The target was the FeoC-like transcriptional regulator from Clostridium.

Target sequence: MLKKVLLFIKENGIFSDKGISEGLNLSLDLVKELKAQLIRMGYLEKDIEEKCKCSCAGCSKGCSGSIKNFTTWKITNKGLSLIK

Starting nanobody (VHH), numbered sequentially along the chain: QVQLVESGGGLVQAGGSLRLSCAASGYTSSIVAMGWFRQAPGKEREGVAAMSIRTGFPLYADSVKGRFTISRDKGKNTVYLQMDSLKPEDTATYYCAANTLSEEGRYRIQWGQGTQVTVSS

Every structure and every effect on binding described here came from computational prediction, and none was measured.

## Mutant 1: Y107V

Y107V, made in CDR3 with the starting design as the template, had essentially no predicted effect on binding. The tyrosine had rested against target F15, W73 and I75, with its hydroxyl hydrogen-bonded to the backbone of target K10. Valine kept the F15 contact and a backbone-to-backbone hydrogen bond with W73, and its backbone also bonded to target T72. The pose shifted, and binder I109 left target F70. The surviving backbone pairing may explain why the ring could be spared. The template stayed as it was.

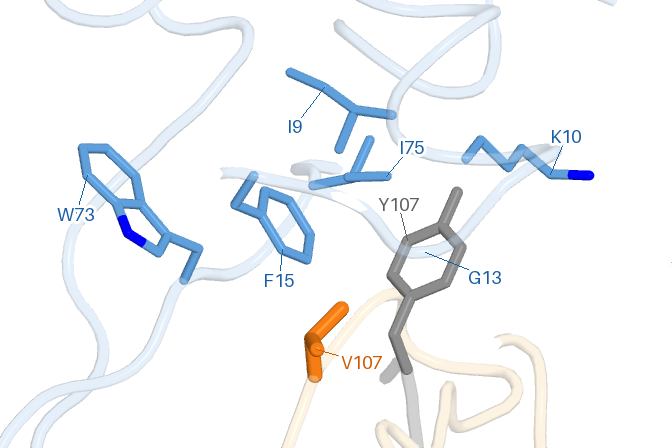
Y107V beside target K10, F15, W73 and I75, with the old side chain in gray, the new one in orange and target residues in blue. These views use one predicted model apiece and draw its polar contacts as dashes; the text goes by what most predictions agree on, which may be fewer bonds.

## Mutant 2: I109T

The I109T mutant was predicted to bind about as well as the template and was not kept. This CDR3 isoleucine had leaned on target F70, whereas the smaller, more polar threonine only grazed F70 and T71. New contacts from binder L59 to target E22 and from binder R108 to target T72 may have offset the loss.

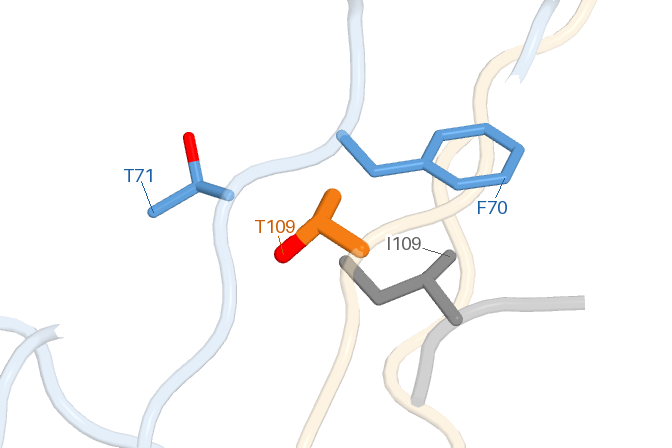
I109T with target F70 and T71.

## Mutant 3: S52K

When S52K was introduced into the template, predicted binding declined sharply. S52, in CDR2, had sat against target N12 and hydrogen-bonded to it. The mutant could not be placed reliably on the target, so its contacts were unknown. A long, charged lysine was plausibly a poor substitute for a small hydroxyl working at close range.

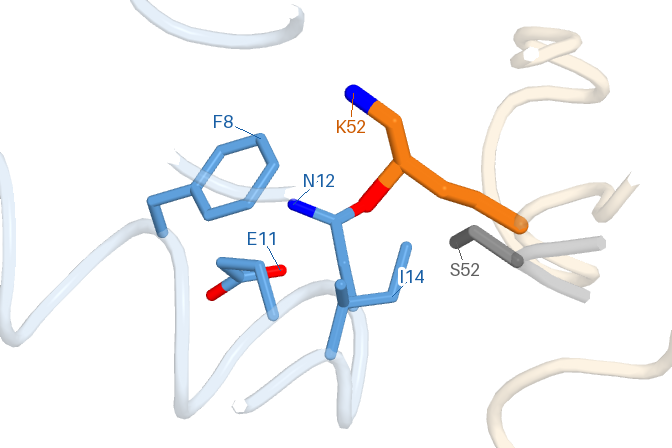
S52K with target F8, E11, N12 and I14.

## Mutant 4: L59K

L59K, also in CDR2, was predicted to be unfavorable. Leucine had covered K18 and G19 on a target helix, and with lysine no dependable binding arrangement emerged. The likely cost was twofold: a nonpolar contact was removed, and a positive charge was placed near that of target K18.

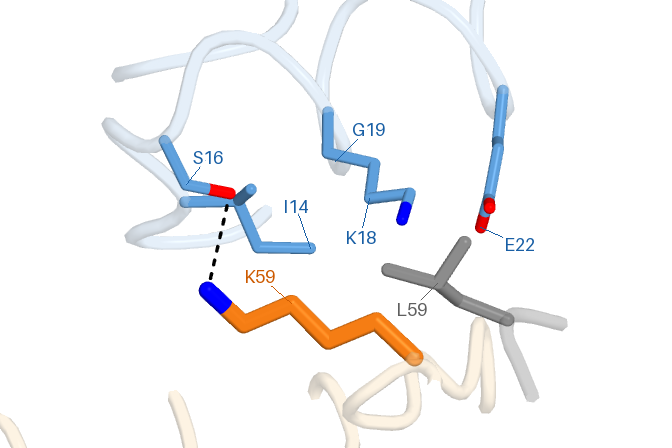
L59K with target I14, S16, K18, G19 and E22.

## Mutant 5: S52H

The S52H mutant was predicted to bind far more weakly than the template. Serine's hydrogen bond to target N12 was again given up, and the nanobody's position became uncertain. Histidine can form hydrogen bonds and is mostly neutral, so the problem it shared with lysine was more probably size than charge.

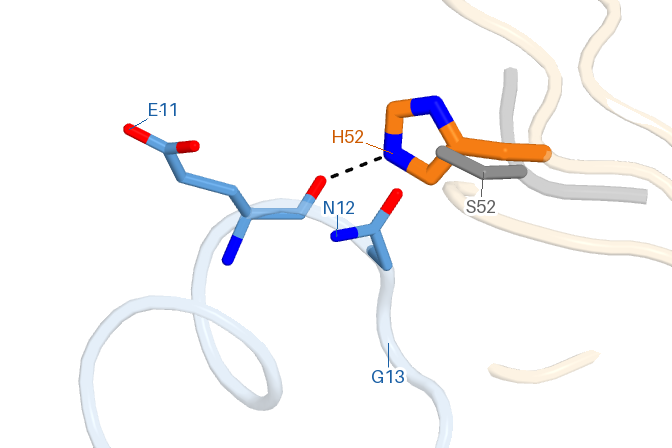
S52H with target E11, N12 and G13.

## Mutant 6: A33V, E104N and Y107F

When A33V, E104N and Y107F were introduced together, predicted binding held steady, and none was kept. In CDR1, V33 pressed on target G13, which alanine had only brushed. In CDR3, position 104 stayed at the fringe near target K74 and I75. Binder F107 lacked the hydroxyl that had bonded to target K10, but it lay against target I9, G13, F15 and I75 and retained the backbone pairing with W73. As with Y107V, the hydroxyl appeared dispensable.

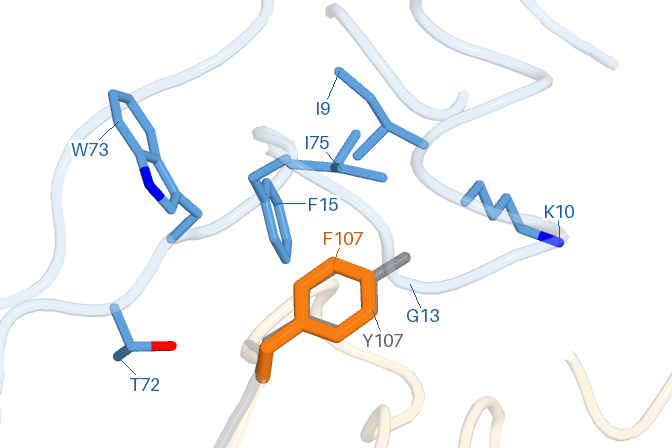
Y107F with target I9, K10, G13, F15, W73 and I75.

## Mutant 7: G105I

G105I, in CDR3, made no appreciable difference to computed binding and was set aside. The backbone hydrogen bond to target I75 survived, and the new side chain reached target K74, while binder I109 lost its contact with target F70. Glycine sometimes marks a spot where nothing larger fits, but here there seemed to be room.

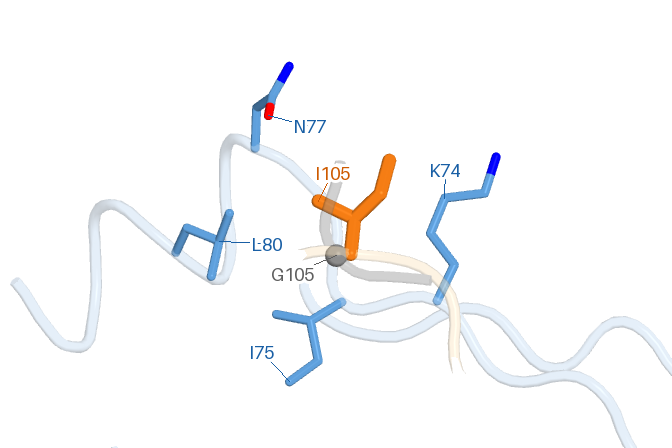
G105I with target K74, I75, N77 and L80.

## Mutant 8: R106V

The R106V mutant was expected to bind roughly as well as the template, which was retained. This CDR3 arginine had formed a salt bridge with target D47, but also lay near the positive charge of target K74. Valine simply rested against K74. Removing an attraction and a repulsion together may have left the balance little changed.

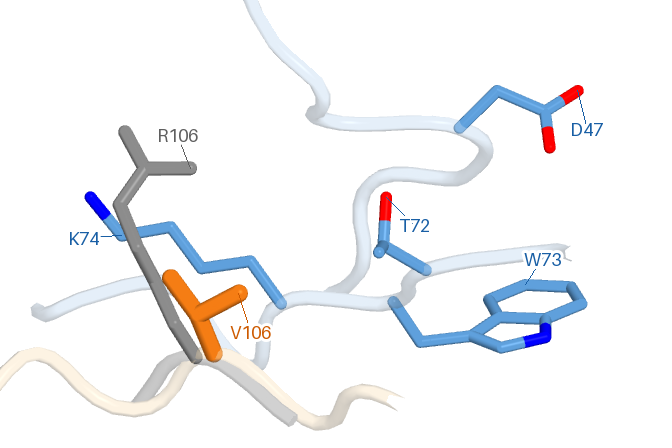
R106V with target D47, T72, W73 and K74.

## Mutant 9: N99D

With N99D in the template's CDR3, predicted binding fell steeply. Asparagine had hydrogen-bonded to the backbone of target G13, and the mutant gave no trustworthy complex. Aspartate has nearly the same shape, but is negatively charged and cannot donate a hydrogen bond. If the partner was the G13 carbonyl, the change would have left two acceptors facing each other.

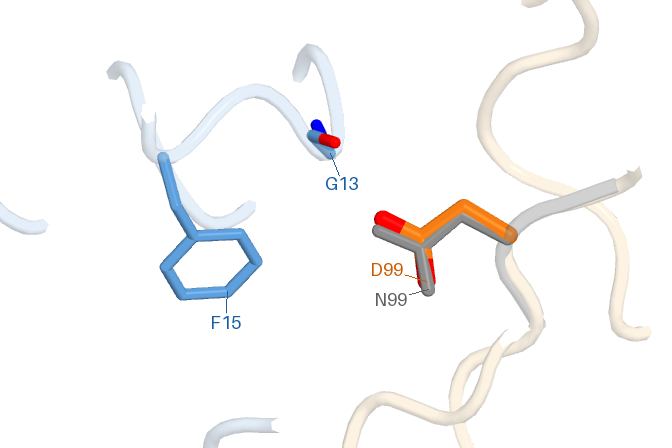
N99D, laid onto the template's pose, with target G13 and F15.

## Mutant 10: G105N

G105N was about neutral for predicted binding and was not adopted. The backbone hydrogen bond to target I75 disappeared, and asparagine only skimmed target W73, K74, I75, N77 and L80. Binder Y107 also lost its bond to target K10, and binder I109 its contact with target F70, suggesting that none of these interactions was essential.

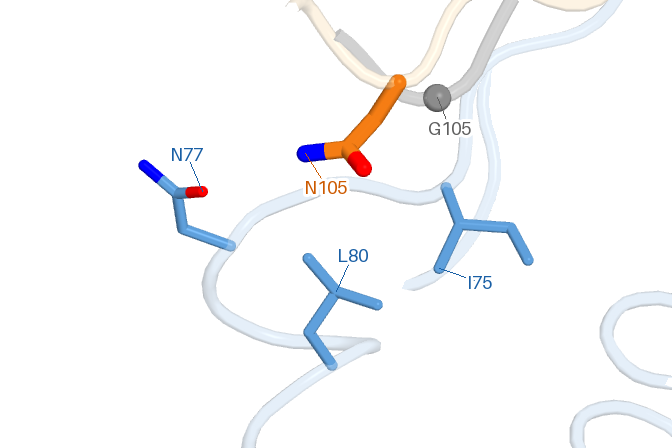
G105N with target I75, N77 and L80.

## Mutant 11: V32A

The V32A mutant was predicted to bind far better and became the new template. In CDR1, valine had pressed on target G13, whereas alanine made only light contact with N12 and G13. The new hydrogen bonds appeared in CDR2, from binder S52 to the backbone of target N12 and from binder R54 to the backbone of target E11. Trimming the side chain may have let the neighboring loop settle closer.

CDR3 adjusted too. Binder R106 exchanged its salt bridge with target D47 for one with E45 and no longer held its charge close to that of target K74, while binder Y107 lost its bond to target K10. Removing just two methyl groups had altered contacts well beyond the changed position.

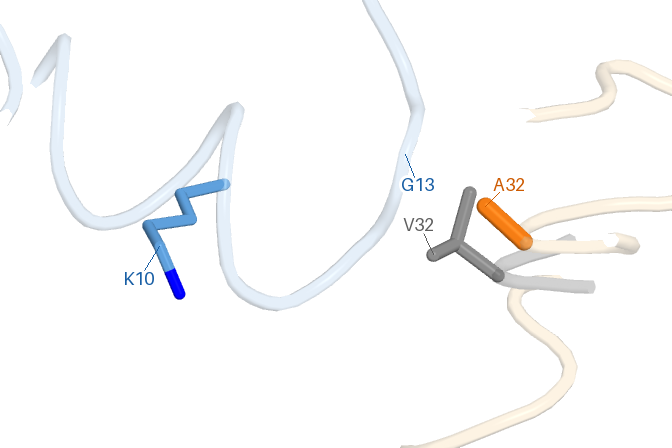
V32A with target K10 and G13.

## Mutant 12: A33Y, S52L and R106I

When A33Y, S52L and R106I were introduced into the new template, predicted binding dropped heavily, with no reliable pose to inspect. Tyrosine added bulk where binder A33 had lightly touched target N12, G13 and I14. Leucine could not reproduce serine's hydrogen bonds to target N12, nor isoleucine the salt bridge to target E45. The earlier single changes made position 52 a suspect, although this mutant could not separate the three effects.

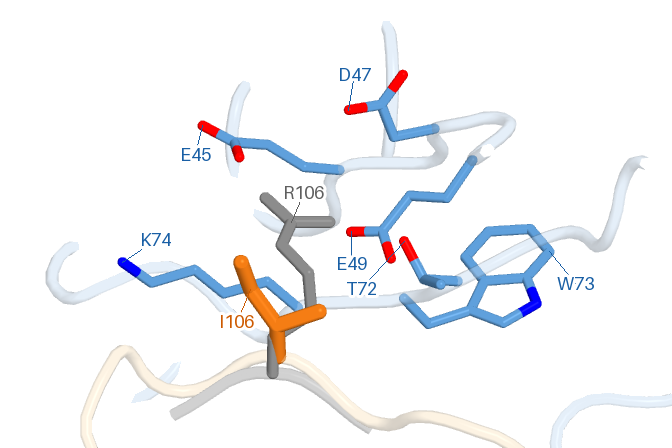
R106I, laid onto the template's pose, with target E45, D47, T72 and K74.

## Mutant 13: S52T, R54K and F57R

The CDR2 combination of S52T, R54K and F57R was computed to be strongly unfavorable, and its placement on the target was unresolved. The first two changes were conservative, but both altered residues that had bonded to the target's backbone, at N12 and E11. The third put a flexible, charged side chain where an aromatic ring had lain across target F8, I14, E22 and G23. Any of them could have contributed.

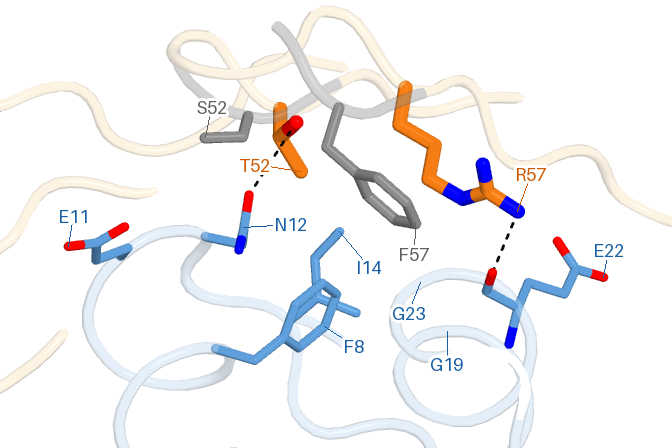
F57R and S52T with target F8, N12, I14, E22 and G23.

## Mutant 14: S52M, R106W and Y107D

The mutant carrying S52M, R106W and Y107D was predicted to bind much worse than the template. No credible complex was obtained, so only the old contacts offered clues. Methionine lacked the hydroxyl that had engaged target N12, tryptophan lacked the charge that had paired with target E45, and aspartate replaced a ring that had rested on hydrophobic target F15. Each was a plausible mismatch.

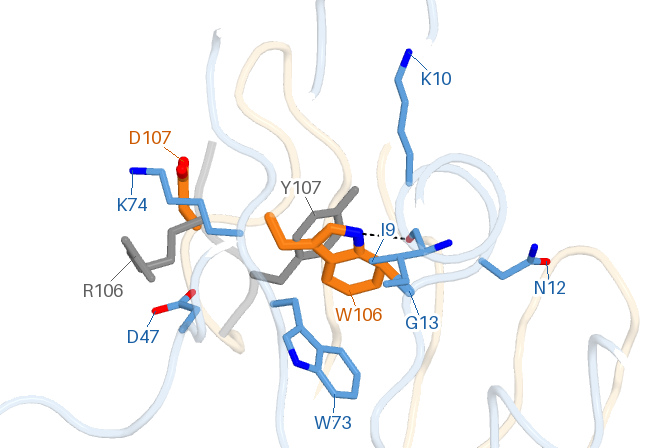
R106W and Y107D with target I9, K10, D47, W73 and K74.

## Mutant 15: A32L, R106N and R108Y

Once A32L, R106N and R108Y were placed in the template, modelled binding declined greatly and the pose became uncertain. Leucine may have crowded target N12 and G13, beside the small binder A32. The other two changes removed the CDR3 arginines that had formed salt bridges with target E45 and E49. Crowding and lost charge pairing could not be told apart as causes.

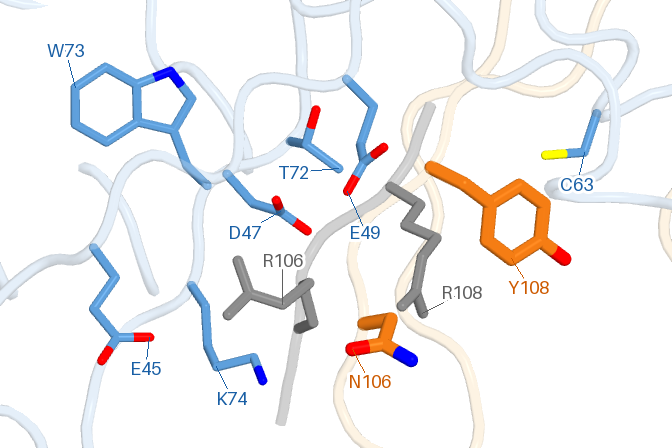
R106N and R108Y with target E45, D47, E49, T72 and K74.

## Mutant 16: N99H, Y107W and R108I

N99H, Y107W and R108I, all in CDR3, were together predicted to be highly unfavorable, and no firm contacts could be assigned. Histidine replaced the amide bonded to target G13, tryptophan enlarged the ring beside target F15, and isoleucine removed the charge facing target E49. N99D had already shown position 99 to be sensitive, but that did not establish histidine as the cause here.

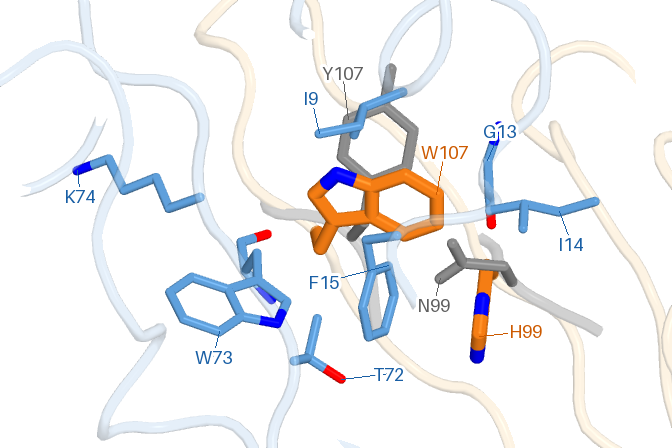
Y107W and N99H with target G13, I14, F15 and W73.

## Mutant 17: A32V, P58T and L59F

The mutant with A32V, P58T and L59F was predicted to bind far better, and it became the template. In CDR2, F59 kept leucine's contacts with target K18 and G19 and extended onto I14 and S16, while neighboring binder F57 gained target G19. Position 58 made no steady target contact as either proline or threonine, though replacing proline could have altered the loop's flexibility. The restored V32 again met target G13. Elsewhere, binder R54 moved its hydrogen bond from the backbone of target E11 to that of K10, binder S52 kept only its bond to the N12 backbone, and binder Y107 regained packing against target W73.

Broader coverage by the phenylalanine ring was an appealing explanation, but L59F was never tested alone. Because A32V undid the earlier change, the gain over the starting design belonged to P58T and L59F as a pair. Whether A32 would have added to that gain remained unknown.

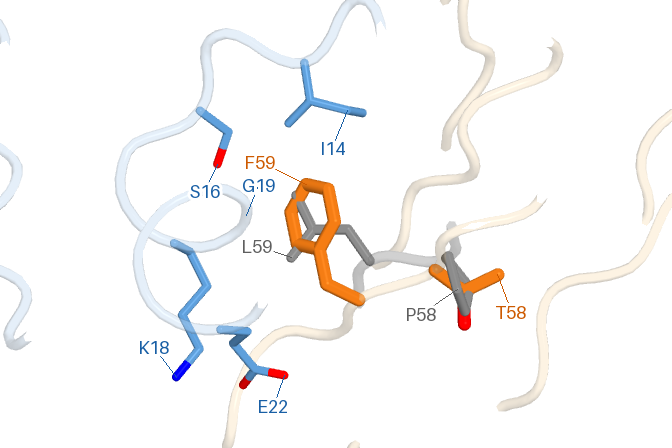
L59F and P58T with target I14, S16, K18, G19 and E22.

## Mutant 18: G105H, R106V and R108S

When G105H, R106V and R108S were introduced into this template, predicted binding declined. H105, like glycine, stayed in only glancing contact with the target. V106 still touched target K74 but lost the salt bridge to E45 and the hydrogen bond to T72. S108 gave up the salt bridge to target E49 and the packing against F70 and T72. R106V alone had been tolerated in the starting design, so losing R108, or both arginines at once, was a reasonable guess at the cause.

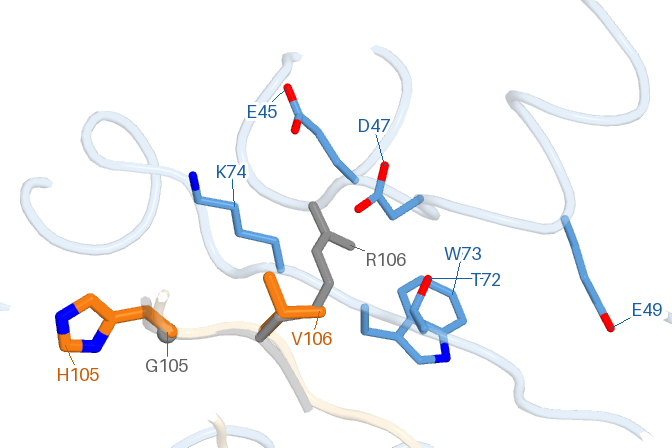
R106V and G105H with target E45, E49, T72, W73 and K74.

## Mutant 19: V32L, S52Y and R106Y

V32L, S52Y and R106Y were jointly very unfavorable for predicted binding. Binder L32 met target N12 instead of G13, and binder Y52 touched target F8, N12 and G19 without serine's hydrogen bond. Y106 lay against target I48, T72 and K74 but could not form the E45 salt bridge. The nanobody shifted, bringing its A33, F37 and A50 onto target F15 and breaking the hydrogen bonds from its R54 and T55. The added packing apparently did not repay the lost polar fit around target N12.

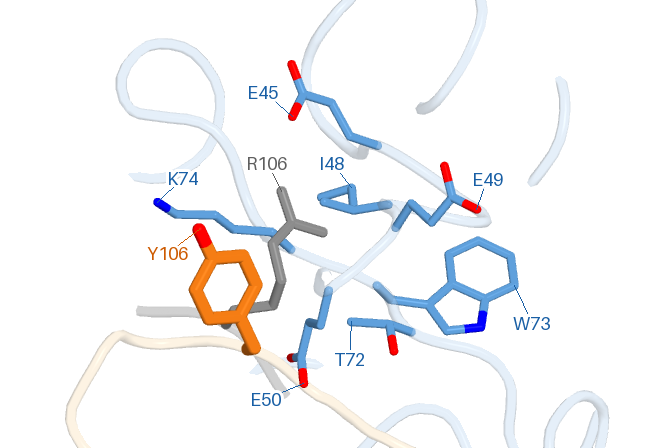
R106Y with target E45, I48, T72 and K74.

## The final design and what the target favored

The best design was mutant 17, which differed from the start only by P58T and L59F and was predicted to bind far better.

Final sequence: QVQLVESGGGLVQAGGSLRLSCAASGYTSSIVAMGWFRQAPGKEREGVAAMSIRTGFTFYADSVKGRFTISRDKGKNTVYLQMDSLKPEDTATYYCAANTLSEEGRYRIQWGQGTQVTVSS

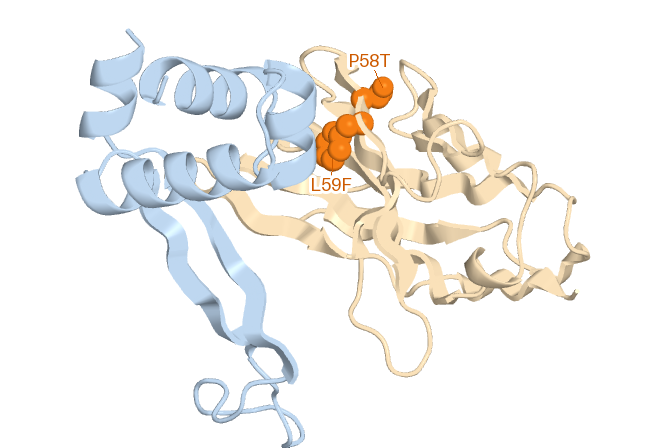
The whole final complex, with the target in pale blue, the binder in pale orange and the side chains that differ from the start as orange spheres.

The predictions favored a close polar fit around the target's loop at N12 and G13. Binder S52 and T55 hydrogen-bonded to N12, binder N99 to the G13 backbone, and binder R54 to the nearby K10 backbone. Alanine or valine served at binder position 32. Beside this site, the best design spread the aromatic rings of F57 and F59 over target F8, I14, S16 and the helix from K18 to G23, with T58 between them. Framework residues D62 and K65 added salt bridges to target K18 and E22, although neither was varied.

Along the target's strands, the predictions were more permissive. Binder position 107 accepted tyrosine, phenylalanine or valine, each touching target F15 and pairing its backbone with W73, and positions 105 and 109 tolerated the single changes tried. The results supported keeping binder R106 and R108 opposite target E45 and E49, though R106 alone was replaceable in the starting design.

The clearest things to avoid, by these predictions, were a larger residue at binder position 52, aspartate at 99 and lysine at 59. Leucine at 32, a charge at 57 or 107, and the loss of both arginines at 106 and 108 also accompanied weaker predicted binding, but only in mutants with several changes.